Fitting a nanobody to the loops of a serine hydrolase

A protein surface made of glycine-rich loops offers few side chains to grip. A binder has to work with exposed backbone groups and with whatever nonpolar and charged residues lie among them. The site considered here, on a serine hydrolase domain-containing protein from Betaproteobacteria, poses this problem.

The target sequence is: MDTAAHSLELRQSGPRLLQGAAGDMEVIFDVPVRSPVGMAIVAHPQPLLGGHAMHKVPHLLARALCEAGWIVARPNFRGVGRSAGAHAAGIGETEDVLALREHLVDGYPSLRLGLLGFSFGAFVQARVARALAEGGTPAWRVCLAGMPAGEVAGQRHYDTPANVPDALVVHGESDERVPLASVFEWARPRAQPVVVVPGADHFFTGRLHILRALVLSHFAG

The starting nanobody sequence is: EVQLVESGGGLVQAGGSLRLFCAASGFTFSDASFAWLRQAPGKRREWVAYIHSYGVPYYADSVRDRFTISRDNAKNTVSLQMNSLKPEDTAIYFCAATEEEEPRNIQTEEAYDHWGQGTQVTVSS

Predicted starting complex, target first:
Amino acid sequence: MDTAAHSLELRQSGPRLLQGAAGDMEVIFDVPVRSPVGMAIVAHPQPLLGGHAMHKVPHLLARALCEAGWIVARPNFRGVGRSAGAHAAGIGETEDVLALREHLVDGYPSLRLGLLGFSFGAFVQARVARALAEGGTPAWRVCLAGMPAGEVAGQRHYDTPANVPDALVVHGESDERVPLASVFEWARPRAQPVVVVPGADHFFTGRLHILRALVLSHFAG
Amino acid sequence: EVQLVESGGGLVQAGGSLRLFCAASGFTFSDASFAWLRQAPGKRREWVAYIHSYGVPYYADSVRDRFTISRDNAKNTVSLQMNSLKPEDTAIYFCAATEEEEPRNIQTEEAYDHWGQGTQVTVSS
Repeated sequence: MDTAAHSLELRQSGPRLLQGAAGDMEVIFDVPVRSPVGMAIVAHPQPLLGGHAMHKVPHLLARALCEAGWIVARPNFRGVGRSAGAHAAGIGETEDVLALREHLVDGYPSLRLGLLGFSFGAFVQARVARALAEGGTPAWRVCLAGMPAGEVAGQRHYDTPANVPDALVVHGESDERVPLASVFEWARPRAQPVVVVPGADHFFTGRLHILRALVLSHFAG
Repeated sequence: EVQLVESGGGLVQAGGSLRLFCAASGFTFSDASFAWLRQAPGKRREWVAYIHSYGVPYYADSVRDRFTISRDNAKNTVSLQMNSLKPEDTAIYFCAATEEEEPRNIQTEEAYDHWGQGTQVTVSS
């Protein structure tokens, strides 16, 4: 009988293959050198646009949180890198994050879980955050950066869930991929605050230090 | 002068394997991302696989689990290992490259700034 432990044990930073919803799931872990203060999942941007776990935005956020004492998990979504399956426009990717969350909670049941996402990854994390809240196990804190909602560039449409508990929503004023107006339409029914970075484009070019500071402040509590 | 030169094409029986190579010069190879696209007779060119400058691969659904894209930064080459070949894989295969840090849709021709001449792959039934 094979009773191999499925409990995650993280002794050092680096890639791991975990059992995901579509088969093998490649996850890049950043492990702090001291006792962790919590854990976070950071979700990468659109695979169809070359998004992956080592993209500069999720990488910056993961490094910043790890330096602040967080275990950070960056999954490659299905069909990216060594992760099995094929791109599923956010539906299957939501299952990928939920599967990763189960590994994290099983391995570290006493640590709070934060959710962060950039672009497509923010859309996925909004869906995950909603699912966890409805299931009675809400994420501790959520950050949604450059999140698509409604109609966006390239004739894409996102049915982004509106009620996301404890979300920090950050958006660039000059975002040409996801218009700020679309995010305001998404935010308006529940008066969701949106933190707008003046002059910032979709990738926060030249302004990533501002995004970093906002995220660290949001997760410091 | 940027050059992409494909090689390794040829005739192979269904179920067989081929390995394509793309030799790249004229730009900083390690900063570039590469793709293979193919054009079957009478059809539009279609995306097959993409490999990011960081080495992260992406595949079209029709070739996932059969094809493997890889890069060798020391030799400035990109390769496509094609296994379990089918007659439907018959096409001219093109190597393409982009130096854009944030590419547009990687599955379209518009994402790529540089192209090779193509190499013919013929899979007999």

All structures and binding effects described here are computed, and none is measured. Residues are numbered sequentially along each chain, without an antibody numbering scheme.

In the starting model, the nanobody's CDR2 lies against target P47, G50 to H52, M54, V80 and G81. Its CDR3 meets target L48, H55, K56 and F203. Every substitution is in the nanobody, and each mutant is built from and compared with the incumbent, the best design so far.

The first mutant, P57->L/Y58->N/E101->D, is predicted to be severely damaging. In the incumbent, P57 forms a backbone hydrogen bond with target G81, and E101 makes a salt bridge with target K56. Y58 rests on target P47, G50 and V80 and hydrogen bonds to the backbone of G50 and G51. Asparagine probably cannot cover the same surface, but the mutant has no reliable pose, and the loss cannot be assigned to one substitution.

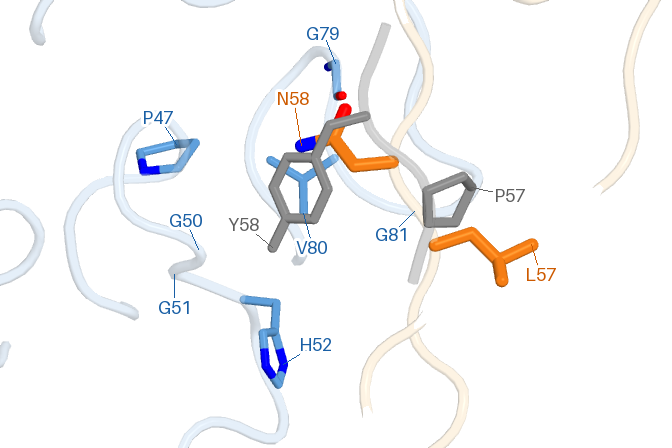
Y58->N and P57->L near target P47, G50, V80 and G81, with old side chains gray, new ones orange and target residues blue. Throughout, dashed lines are the polar contacts of just the one model drawn; the discussion ignores those that don't recur across predictions.

P57->T scores below the incumbent. Proline both touches target G81 and restricts the backbone that bonds to it. The mutant cannot be placed with confidence, so a loss of packing or rigidity is only a possible explanation.

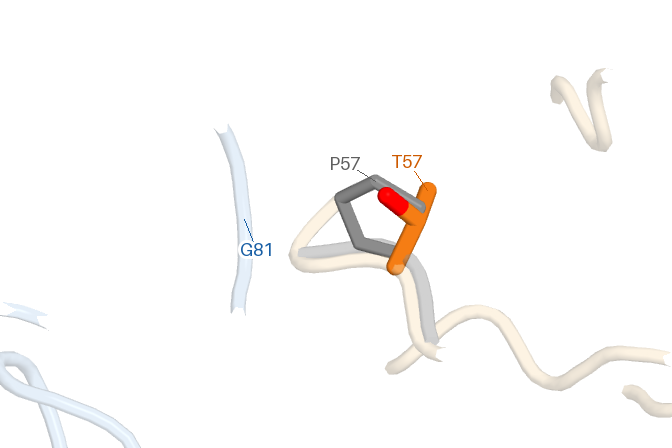
P57->T beside target G81.

I106->V is computed to be unfavorable. I106, in CDR3, pairs its backbone with that of target L48. Valine could make the same bond, which suggests that the extra carbon of isoleucine matters, although no dependable model shows how.

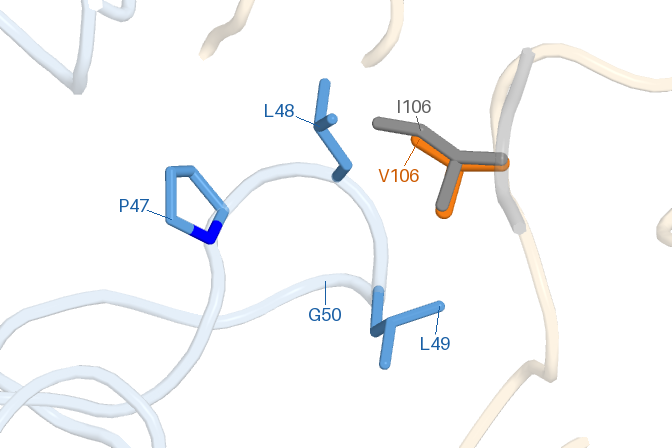
I106->V beside target P47, L48, L49 and G50.

Y54->E is expected to enhance affinity, and this mutant becomes the incumbent. The CDR2 tyrosine lies against target H52 and M54. Glutamate gives up the methionine but stays against the histidine and adds a hydrogen bond to it. Elsewhere, binder E102 trades its packing against target H55 for a salt bridge with target R177. Either new polar contact may help, as may removal of the bulky ring.

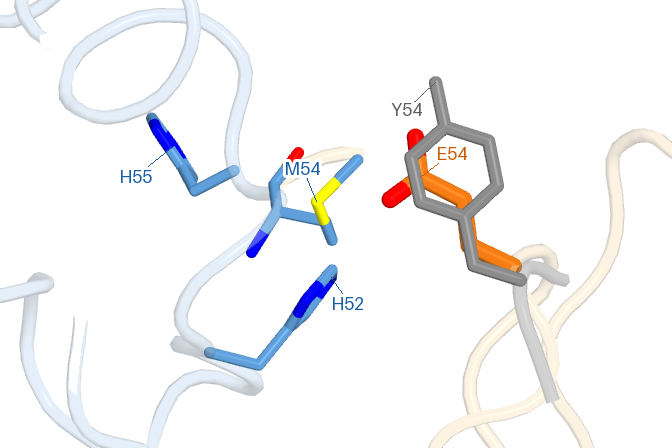
Y54->E with target H52, M54 and H55.

Q107->Y scores far below the new incumbent. The CDR3 glutamine leans on target L48. An aromatic ring might seem a good partner for leucine, yet no convincing complex emerges, perhaps because the space suits a slimmer, more flexible side chain.

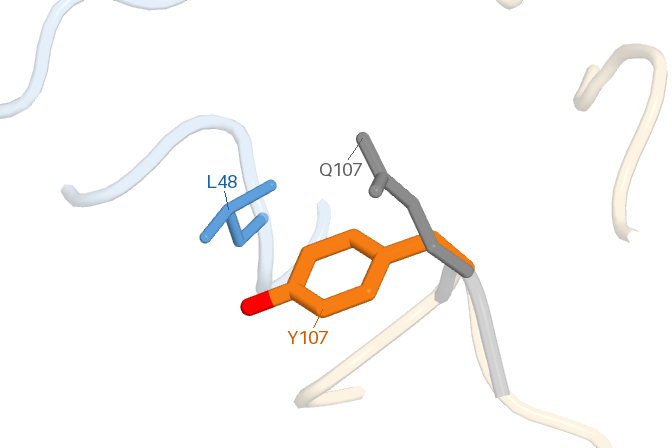
Q107->Y near target L48, with the mutant laid onto the earlier design's pose.

P57->E is expected to reduce affinity. The backbone hydrogen bond to target G81 survives, but the packing that proline supplies there disappears. That bond alone is apparently not the whole contribution of this position.

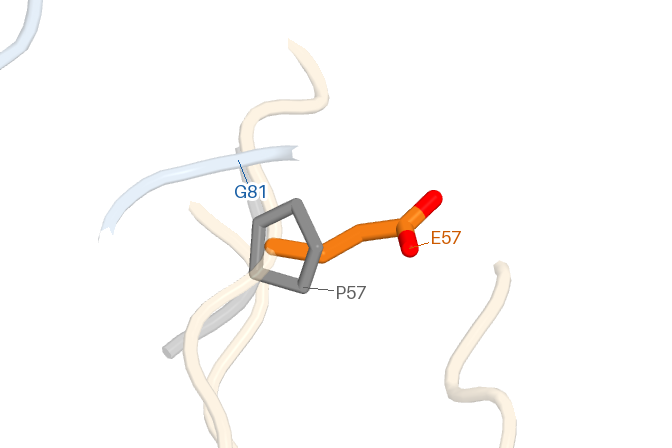
P57->E beside target G81.

E102->N is computed to be strongly unfavorable. The CDR3 glutamate lies against target R177 and F203 and pairs its charge with the arginine. Asparagine is shorter and neutral, so it plausibly sacrifices both reach and attraction, though its own contacts are too uncertain to describe.

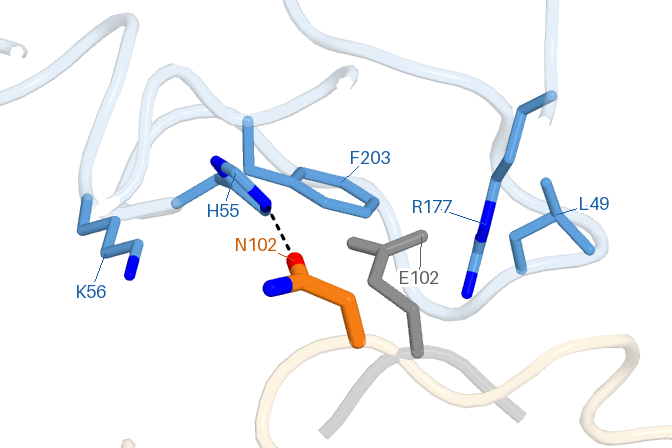
E102->N among target L49, H55, K56, R177 and F203.

Y50->F/E54->A is predicted to be advantageous, and both substitutions are carried forward. Binder position 50 only grazes target G50 with either ring. Alanine at 54 loses the hydrogen bond to target H52 and scarcely reaches that residue, while binder E102 loses its salt bridge with target R177. The contacts do not explain the gain, but they suggest that neither polar interaction is essential.

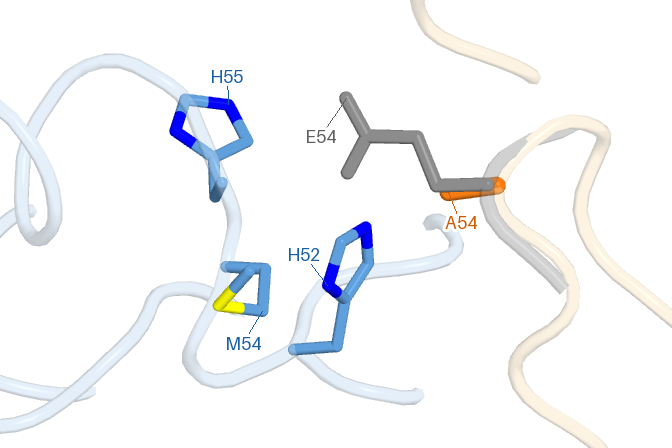
E54->A with target H52, M54 and H55.

P103->E/R104->Y scores far below this incumbent. In CDR3, P103 sits against target L49, and glutamate exchanges that contact for a salt bridge with target R177. Position 104 only brushes target L48 and L49, before and after. Losing the nonpolar contact and stiffness of proline may outweigh the new charge pair, although the tyrosine could also be responsible.

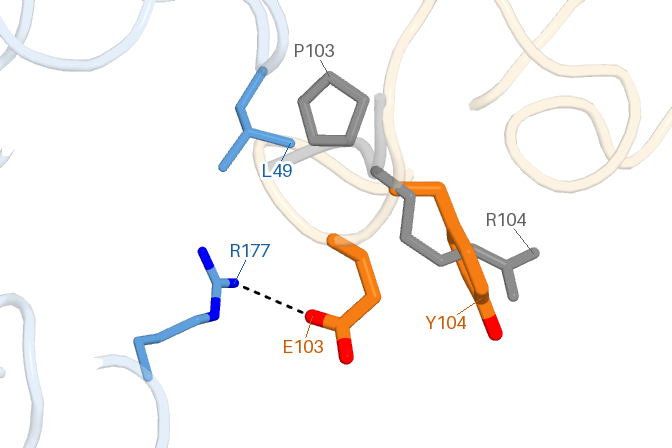
P103->E and R104->Y with target L49 and R177.

A54->Y/R104->P is expected to reduce affinity sharply. In the incumbent, A54 is at the fringe of target H52, and R104 at the fringe of target L48 and L49. The mutant has no trustworthy pose. Because the starting design accommodates tyrosine at 54, suspicion falls on proline distorting CDR3, but that substitution is not tested alone.

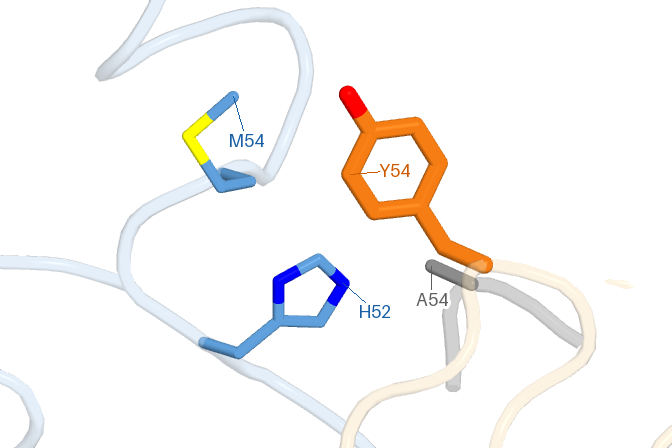
A54->Y with target H52 and M54.

P57->T/Y59->S is predicted to be highly damaging. It replaces the proline against target G81 and a tyrosine that only skims target G79, and the resulting binding geometry is uncertain. Removing a rigid residue and a large ring together may loosen this stretch of CDR2.

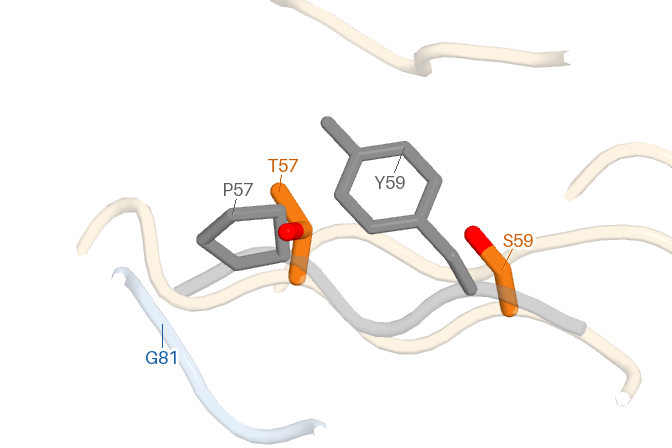
P57->T and Y59->S near target G81.

E102->L is computed to be unfavorable. In this incumbent, the glutamate hydrogen bonds to target H55, makes a backbone hydrogen bond with target R177 and touches target F203. Leucine leaves these partners for target L49, which binder P103 ceases to pack against. Together with the asparagine result, this suggests that the position needs both length and a polar, perhaps acidic, tip.

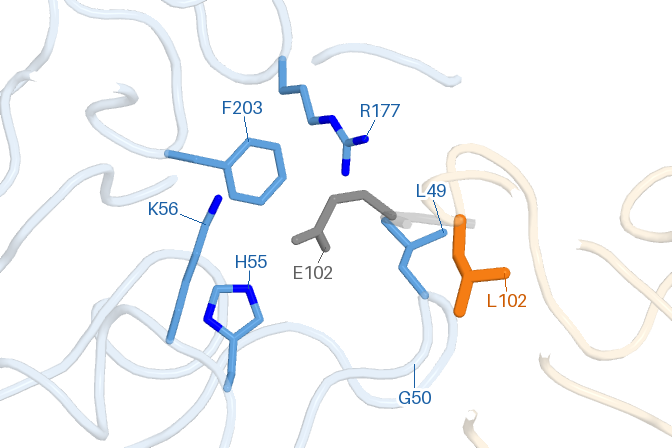
E102->L among target L49, H55, K56, R177 and F203.

P57->T/Y58->F/Y59->P scores above the incumbent and replaces it. T57 keeps the backbone bond to target G81. F58 still covers target P47, G50 and V80, but lacks the hydrogen bonds that tyrosine makes to the target backbone. P59 has only marginal contact with target G79 and G81. Elsewhere, binder E102 loses its backbone bond with target R177, and I106 loses packing against target L49, so the contacts offer no clear source for the gain. Threonine at 57 is unfavorable alone in the starting design and also appears in the poorly scoring mutant with S59. Proline at 59 may restore the rigidity given up at 57, but its effect cannot be separated from that of F58.

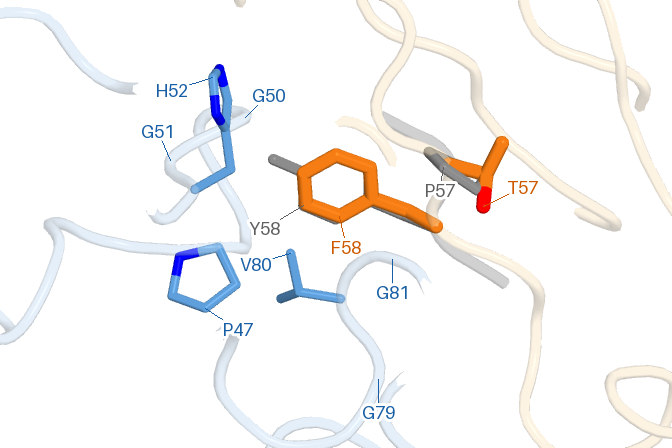
Y58->F and P57->T near target P47, G50, G51, V80 and G81.

R104->K/I106->A/Q107->R is expected to reduce affinity greatly. R104 is peripheral, whereas I106 and Q107 both press against target L48, and I106 also bonds to its backbone. Shrinking one and placing a charge on the other plausibly spoils the fit around this leucine. The mutant gives no reliable pose to confirm this, but the earlier single substitutions at 106 and 107 point the same way.

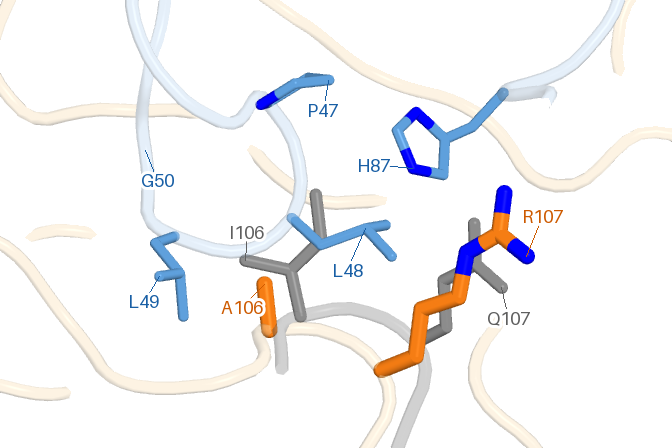
I106->A and Q107->R near target P47, L48, L49, G50 and H87.

The best design overall carries Y50->F/Y54->A/P57->T/Y58->F/Y59->P. It scores far above the starting nanobody, and its interface is predicted with confidence.

Its sequence is: EVQLVESGGGLVQAGGSLRLFCAASGFTFSDASFAWLRQAPGKRREWVAFIHSAGVTFPADSVRDRFTISRDNAKNTVSLQMNSLKPEDTAIYFCAATEEEEPRNIQTEEAYDHWGQGTQVTVSS

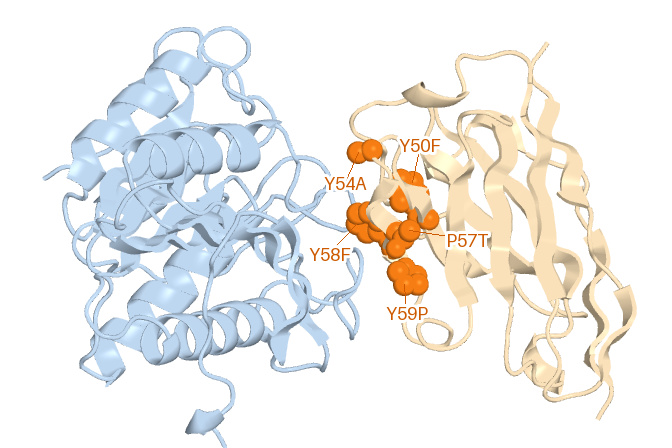
The whole final complex, with the target pale blue, the binder pale orange and side chains that differ from the start as orange spheres.

The predictions favor a binder that pairs its backbone with the target's loops, through position 57 to target G81 and position 106 to target L48, and packs closely around those bonds. In CDR2, they favor an aromatic ring at 58 over target P47, G50 and V80, with no need for a hydroxyl. Binder H52 and V56 lie against target H52, and position 54 can be small. Position 57 does well as proline, or as threonine when F58 and P59 accompany it. The framework extends the final interface, with D61 against target G85 and A86 and R64 bonding to the backbone of target G79, S83 and G85, although neither is tested by substitution.

In CDR3, the predictions favor keeping isoleucine at 106 and glutamine at 107 against target L48, proline at 103 against target L49, and glutamate at 102 beside target F203. They disfavor a smaller side chain at 106, a bulky ring at 107, and asparagine or leucine at 102. They also give little reason to trade close packing for an extra salt bridge on this surface.